Interviewer: The target is complement C1q-like protein 4 from Ostreidae: MNALVNVSTRIGFTAGATSINTTWNSGTLVFPKVITNVGNGYNPSDGVFTAPRAGVYVFFVNVQGYNTQTIYVDIVLNGAIKVRTMANTYYDAGPNLAVLSLQRGDRVWIKHYSGQGYTTHSDSPITTFSGFLI

The starting nanobody, numbered sequentially along its chain, is: EVQLVESGGGLVQPGGSLRLSCAASGGTSGLNIMGWFRQAPGKEREFVAAILLSGQATAYADSVKGRFTISADNSKNTAYLQMNSLKPEDTAVYYCAKANSDFELDWGQGTLVTVSS

This is the structural model for those sequences.
Amino acid sequence: MNALVNVSTRIGFTAGATSINTTWNSGTLVFPKVITNVGNGYNPSDGVFTAPRAGVYVFFVNVQGYNTQTIYVDIVLNGAIKVRTMANTYYDAGPNLAVLSLQRGDRVWIKHYSGQGYTTHSDSPITTFSGFLI
Amino acid sequence: EVQLVESGGGLVQPGGSLRLSCAASGGTSGLNIMGWFRQAPGKEREFVAAILLSGQATAYADSVKGRFTISADNSKNTAYLQMNSLKPEDTAVYYCAKANSDFELDWGQGTLVTVSS
Repeated sequence: MNALVNVSTRIGFTAGATSINTTWNSGTLVFPKVITNVGNGYNPSDGVFTAPRAGVYVFFVNVQGYNTQTIYVDIVLNGAIKVRTMANTYYDAGPNLAVLSLQRGDRVWIKHYSGQGYTTHSDSPITTFSGFLI
Repeated sequence: EVQLVESGGGLVQPGGSLRLSCAASGGTSGLNIMGWFRQAPGKEREFVAAILLSGQATAYADSVKGRFTISADNSKNTAYLQMNSLKPEDTAVYYCAKANSDFELDWGQGTLVTVSS
């Protein structure tokens, strides 16, 4: 079983925040540092994943609160809130995930709800957004 | 590289319970997401449940919500699926899966769950 799933049709992305992110307290959260983007569904210019193919996807987000602030964000599908996560103060981690059935062209992004998130400028971003087709 | 070993399957009557376990070993890098899928005879493999190994987040297929509970012991790299109120339509081979950093699923061998009188 293990060797047969080596196919180029996999869809998945991981993107990270950078220290120059200006949207981390409003609107659509953009993760501009592309770590991987197999299938090219993730657009680092606007922070939106557009499903290249119908199917069941996993989406995963991790955020950190900035200093004394908490951060709340939503995983949204076509603008509809699906799950929320929060991170507590002092750079605590706030991961969550959603498993979503998508049609081709459906759009998923991370939306700010409240508070102030921490962005990182390291080579290994802690604040990330990922997704992949199961 | 990563190896997944399932256990806990068996024969159970409708309304009964089983607890599945899946232990991961080897190259366990990546997203730290584990899950369960199932495949009934003549059907395609379907998603059942997923968990972050930290235990902070879970997701379920609609068909099992309220009856199945996924949990994890991160110190053992093990995910569990508590299956309550079992129905004949839950009969399937249940597969554990773990996502890696390349967005591929590593799969276990499967464990058979049969729900029948």

Designer: Every structure and outcome here reflects a computed view of the interface, not a laboratory measurement.

Interviewer: What happens with L31P+L105F in the binder?

Designer: It is predicted to diminish binding sharply. In the starting design, L31 in CDR1 rests on target F132 and L105 in CDR3 on target I134, but the mutant cannot be placed reliably. Proline may distort its loop, or phenylalanine may be too bulky. The starting design remains the parent sequence.

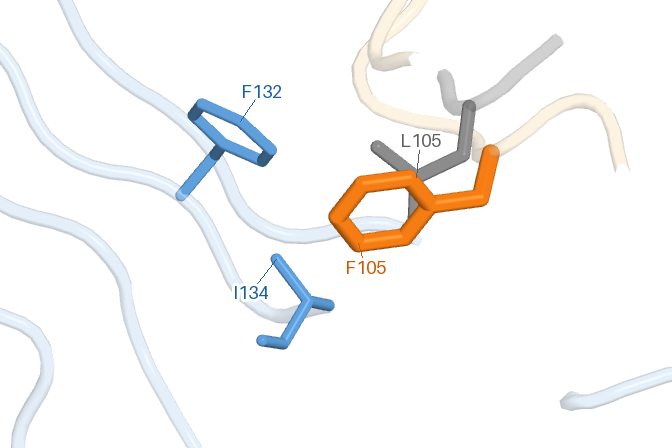
L105F beside target F132 and I134, with the old side chain in gray, the new one in orange and target residues in blue. Here and below, any dashes link polar atoms that lie close in one sampled model; some don't hold up in repeat predictions, and the text doesn't count them.

Interviewer: What about D102N?

Designer: This substitution is predicted to boost binding and enters the parent sequence. D102 in CDR3 has no stable partner, whereas N102 forms a backbone hydrogen bond with target R10. Binder I33 also gains contact with target F132. Since the bond involves backbone, the neutral amide may help by letting the loop settle differently.

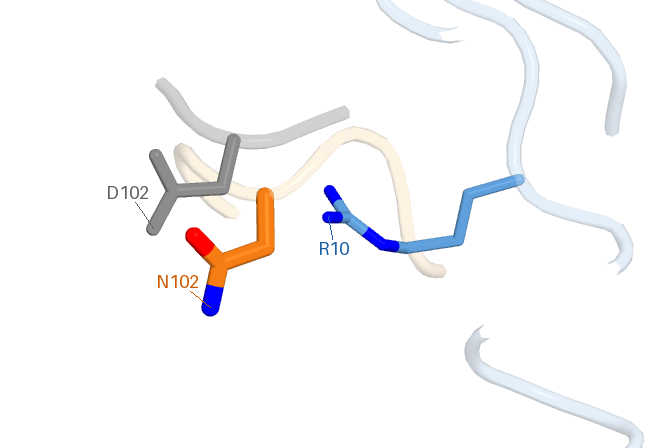
D102N with target R10.

Interviewer: How does L31I+G55S+Q56G fare?

Designer: The modelled interface deteriorates badly, so the mutant is dropped. Binder I31 keeps target F132 and adds F60, S55 in CDR2 firms up a faint contact with target P95, and position 56 stays unengaged. Binder I33, however, loses target F132. That loss may outweigh the gains, though no single substitution can be blamed.

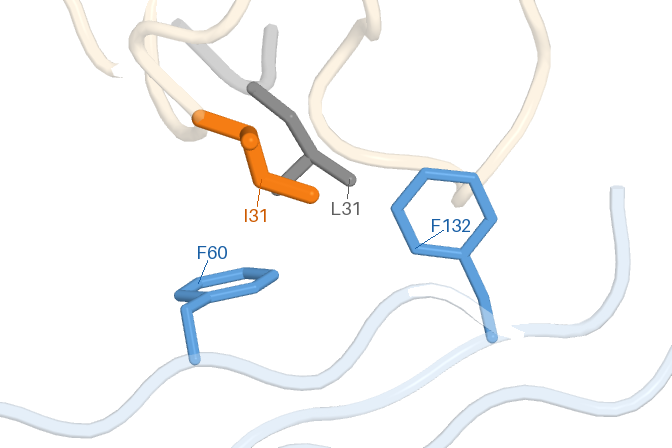
L31I with target F60 and F132.

Interviewer: And A59T+F103R+L105D?

Designer: It is predicted to be severely damaging and is not kept. In the parent sequence, A59 touches target V99, F103 lies across target G12, F13, T36 and F132, and L105 meets target I134. The mutant has no dependable placement. Putting charged side chains on this largely nonpolar surface is a plausible cause, because burying a charge strips away its water.

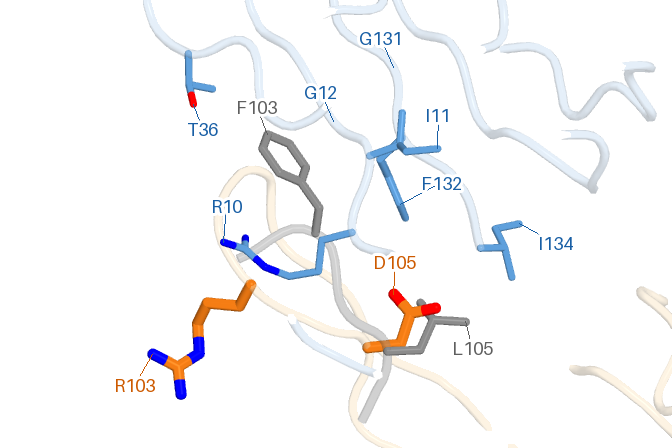
F103R+L105D laid onto the parent's pose, with target R10, G12, T36, F132 and I134.

Interviewer: What does L31F+A57V do?

Designer: It is inferior by the score, and the parent sequence stands. Binder F31 reaches target F60 as well as F132, while V57 in CDR2 extends from target N96 to P95 and L97. Both touch more of the target, so the contacts do not explain the decline.

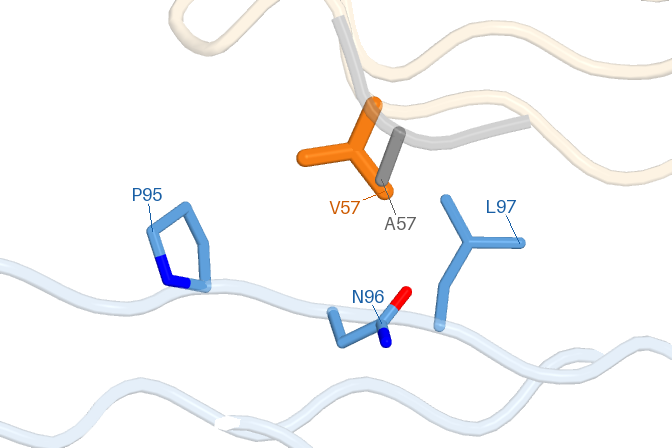
A57V with target P95, N96 and L97.

Interviewer: What about Q56G alone?

Designer: It is predicted to be tolerated, with essentially no change, and is not carried forward. Neither glutamine nor glycine holds a target contact here, although binder L52 picks up target N96. This suggests that Q56G by itself does not account for the decline of L31I+G55S+Q56G.

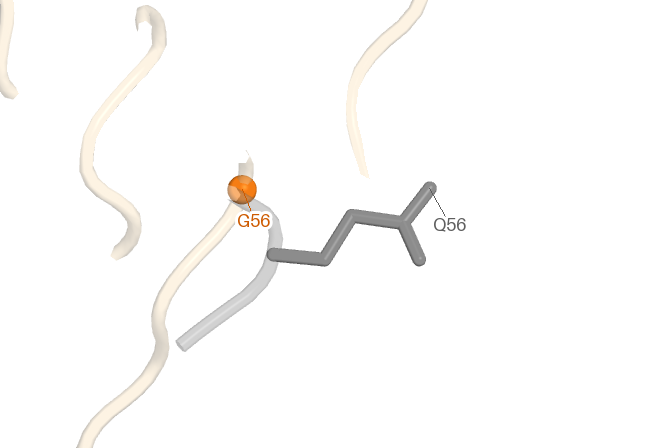
Q56G, with no target residue near enough to draw.

Interviewer: How does I33F+L105V compare?

Designer: The modelled interface improves, and this becomes the parent sequence. In CDR1, I33 touches target F60 and F132, while F33 covers V58, F132 and I134. Binder V105 retains leucine's contact with target I134 and adds F132. A broad ring and a compact neighbour may fit this hydrophobic patch well together, but this mutant cannot separate their contributions.

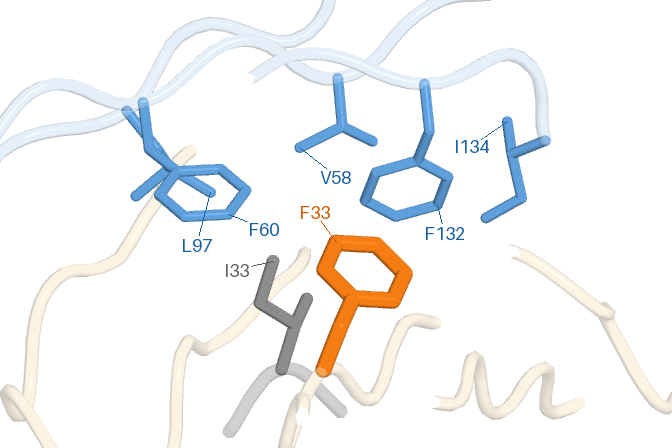
I33F with target V58, F60, L97, F132 and I134.

Interviewer: What comes of F33L+A59S+A99I?

Designer: Predicted binding is greatly diminished, so none is kept. The parent sequence has F33 on target V58, F132 and I134, A59 now on target L97, and A99 on target F132. No convincing arrangement emerges for the mutant. Losing the ring, adding a hydroxyl beside leucine or crowding position 99 could each contribute.

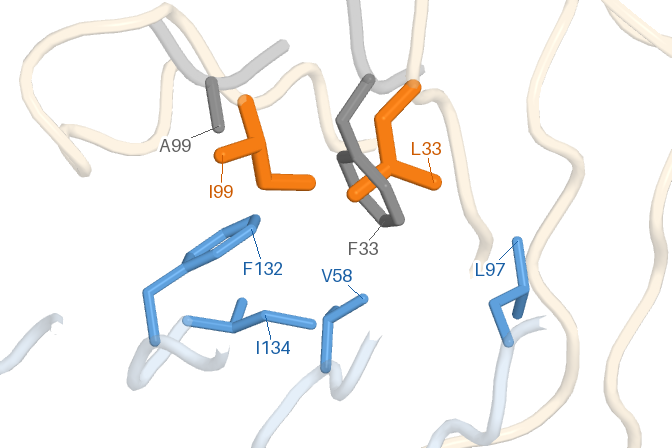
F33L+A99I with target V58, L97, F132 and I134.

Interviewer: And A50I+L52F, both in CDR2?

Designer: That pair is far inferior by the score and is set aside. Binder A50 only grazes target L97 and V99, whereas I50 presses against V58 and L97. Position 52 keeps target F60, and binder A57 gains target L97. But binder F33 trades target V58 and F132 for F60, which binder L31 loses. Extra bulk in CDR2 seems to displace CDR1.

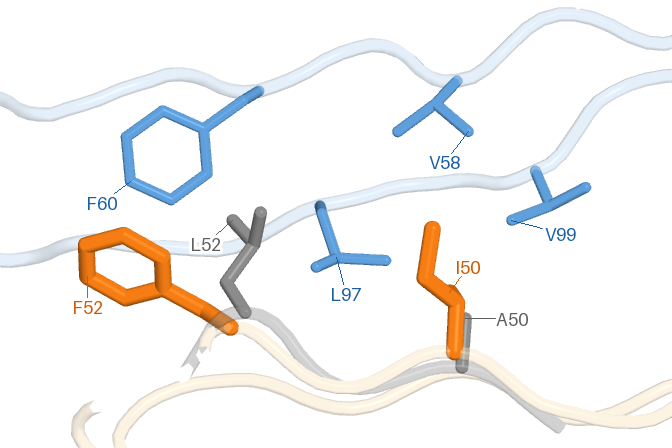
A50I+L52F with target V58, F60, L97 and V99.

Interviewer: What is the effect of A99L?

Designer: It is predicted to be highly damaging, so alanine stays. Both side chains contact target F132, and leucine gains no new partner. The contacts alone give no reason, but I infer that this CDR3 position has room for only a small side chain.

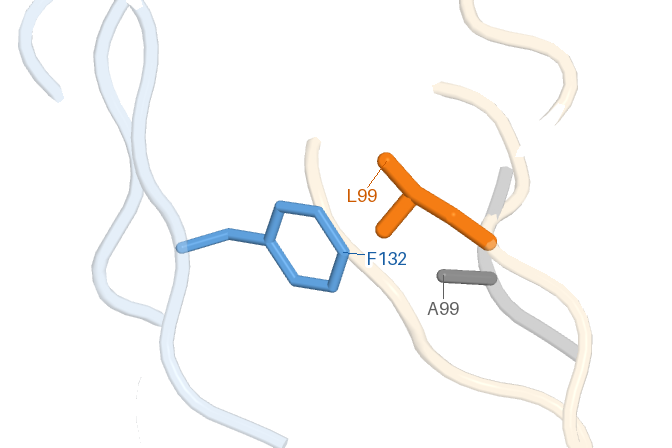
A99L with target F132.

Interviewer: How about T58L?

Designer: The modelled interface deteriorates markedly, leaving the parent sequence unchanged. T58 in CDR2 brushes target N96 and L97, while L58 has no lasting contact. Binder A57 gains target L97, but binder L31 loses target F60 and binder E104 loses target R10. These scattered changes suggest a shift in how the nanobody sits.

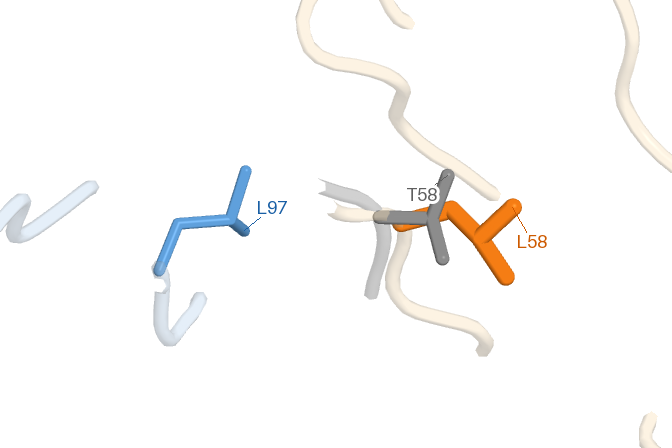
T58L with target L97.

Interviewer: What happens with F33Y+N102S?

Designer: This mutant is predicted to diminish binding steeply and is discarded. The parent's F33 sits on target V58, F132 and I134, and its N102 has the backbone hydrogen bond with target R10. The mutant's placement is too uncertain to assign contacts. Tyrosine's hydroxyl may suit the nonpolar patch poorly, or serine may alter CDR3.

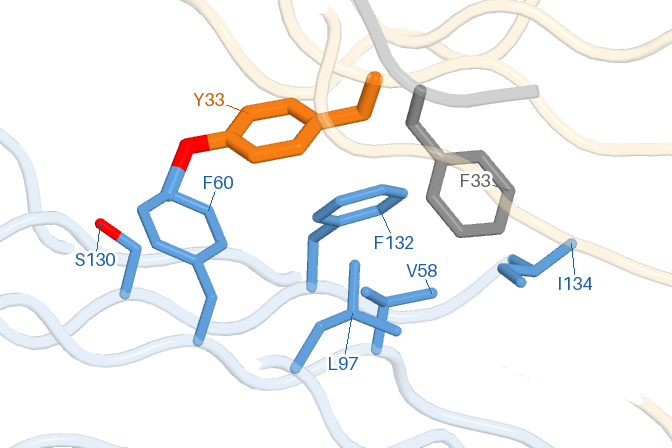
F33Y with target V58, F60, L97, S130, F132 and I134.

Interviewer: And F33W+F103I?

Designer: By the score it is much inferior, and the parent sequence holds. Both original phenylalanines meet target F132, with binder F103 also spanning target G12, F13 and T36. The mutant yields no trustworthy complex. Tryptophan may be oversized, and isoleucine lacks the flat face that can lie over a glycine, but neither effect is isolated.

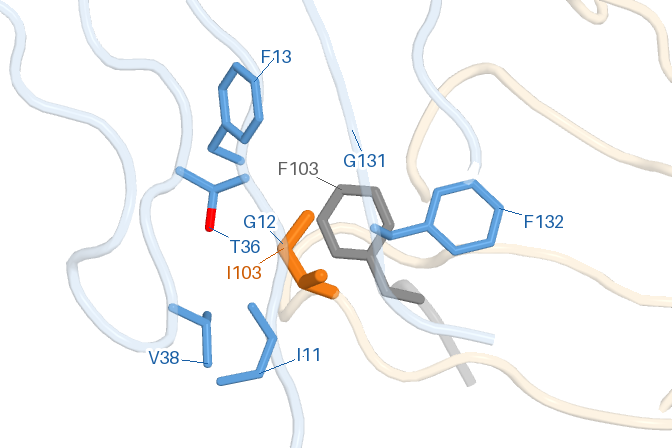
F103I with target G12, F13, T36 and F132 among its neighbours.

Interviewer: Where does L31T+A99Y land?

Designer: It is predicted to be very damaging and is not adopted. Beforehand, binder L31 touches target F60 and F132, and binder A99 touches F132. Afterwards the nanobody has no clear position on the target. Crowding by tyrosine would agree with A99L, although the more polar threonine may also matter.

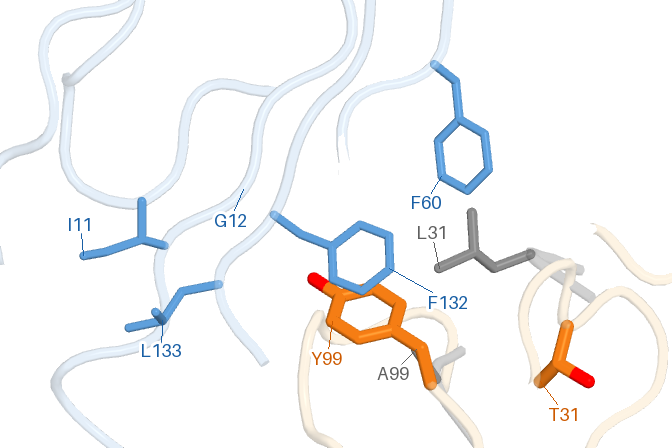
L31T+A99Y with target I11, G12, F60, F132 and L133.

Interviewer: What about F33V+A99M?

Designer: The modelled interface deteriorates severely, so both are left out. The parent's F33 and A99 share target F132, but the mutant gives no reliable contacts to compare. Valine probably cannot span target V58 to I134 as the ring does, and methionine adds length where alanine appears to fit.

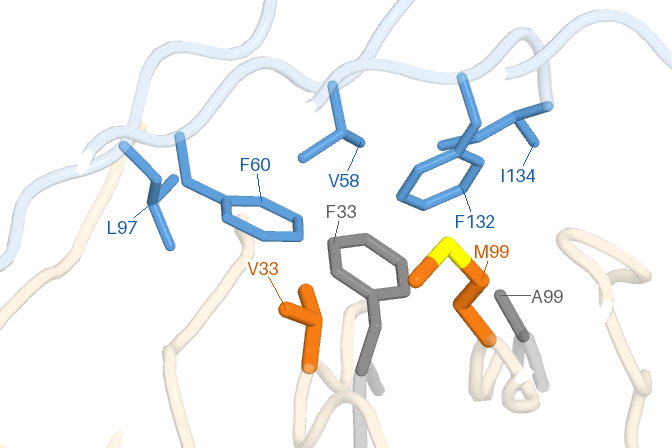
F33V+A99M with target V58, F60, L97, F132 and I134.

Interviewer: How does L31I+G55S+T58L fare?

Designer: It is predicted to be advantageous and becomes the parent sequence. Binder S55 settles against target P95, which glycine only skims. Binder I31 gives up leucine's contacts with target F60 and F132, and L58, like threonine, just brushes target N96 and L97.

The P95 contact may help, but it also appears in L31I+G55S+Q56G, and T58L alone is strongly unfavorable. The contacts do not explain the reversal, which seems to depend on the combination and the surrounding sequence.

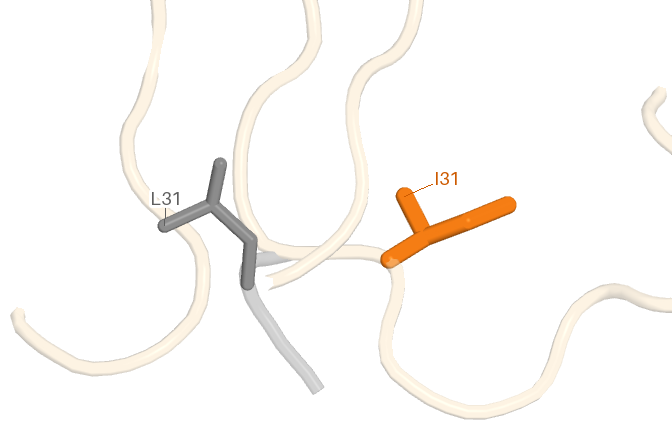
L31I with the old binder laid onto the new pose and no target residue near enough to draw.

Interviewer: What does L52F+N102Q+V105I do?

Designer: It is predicted to diminish binding substantially and is not retained. Binder F52 adds target V58 to F60 and L97, Q102 preserves the backbone hydrogen bond with target R10, and I105 keeps target F132 and I134. Binder I31 gains target F132, while binder A97 loses target I134. Each replacement is larger, so crowding is possible, though the contacts offer little explanation for so large a drop.

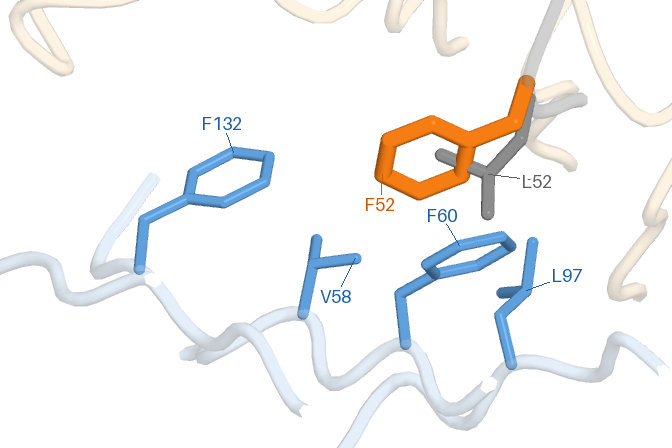
L52F with target V58, F60, L97 and F132.

Interviewer: And F33I?

Designer: This reversion is far inferior by the score, so F33 stays. Isoleucine touches target F60 and F132 but misses V58 and I134. Elsewhere, binder L52, A97 and V105 lose target L97, I134 and F132, respectively, while binder I31 gains target F60 and binder F103 gains target V38. As a lone substitution, it shows that F33 matters in this background, probably by seating the neighbouring loops as well as filling the patch.

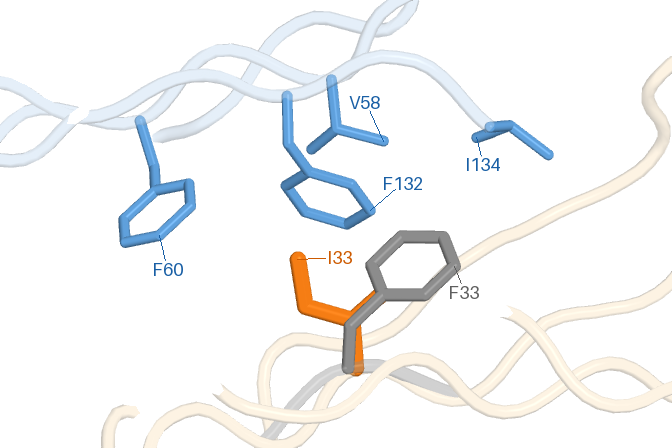
F33I with target V58, F60, F132 and I134.

Interviewer: Which design is best overall?

Designer: It carries L31I+I33F+G55S+T58L+D102N+L105V, is far superior to the start by the score and has a confidently predicted interface. Its sequence is: EVQLVESGGGLVQPGGSLRLSCAASGGTSGINFMGWFRQAPGKEREFVAAILLSSQALAYADSVKGRFTISADNSKNTAYLQMNSLKPEDTAVYYCAKANSNFEVDWGQGTLVTVSS

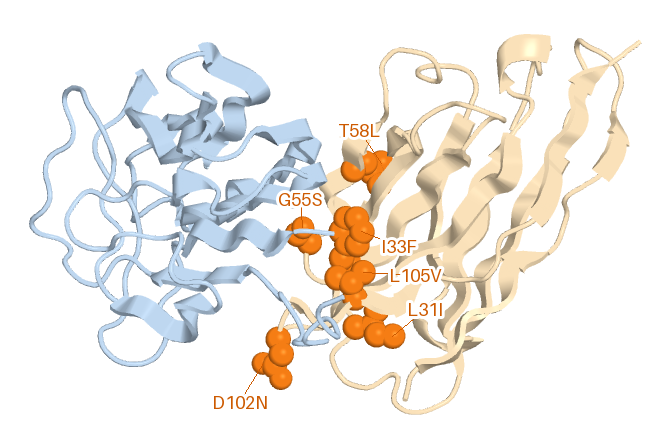
The whole final complex, with the target in pale blue, the binder in pale orange and side chains that differ from the start as orange spheres.

Interviewer: What does this target want from a binder?

Designer: The predictions favor closely fitted hydrophobic side chains on the target's strands and the adjoining I134. Around target F132 and I134, that means phenylalanine at binder position 33, alanine at 99 and, alongside F33, valine at 105, supported by binder F37, A97 and W107. Binder F103 supplies a flat ring over target G12, F13, T36 and F132, though it is never changed alone. Asparagine is favored over aspartate at 102, with a backbone hydrogen bond to target R10.

Across the rest of the face, binder L52 covers target F60 and L97, and binder F47 meets target V99. The small binder residues S55, A57 and A59 follow target P95, N96 and L97. Binder I31, S55 and L58 are supported only as a set.

The predictions disfavor enlarging binder position 99 or replacing F33. Mutants that include bulkier residues at 50 and 52, or charges at 103 and 105, also fare poorly. Fit appears to matter more here than simply touching more of the target.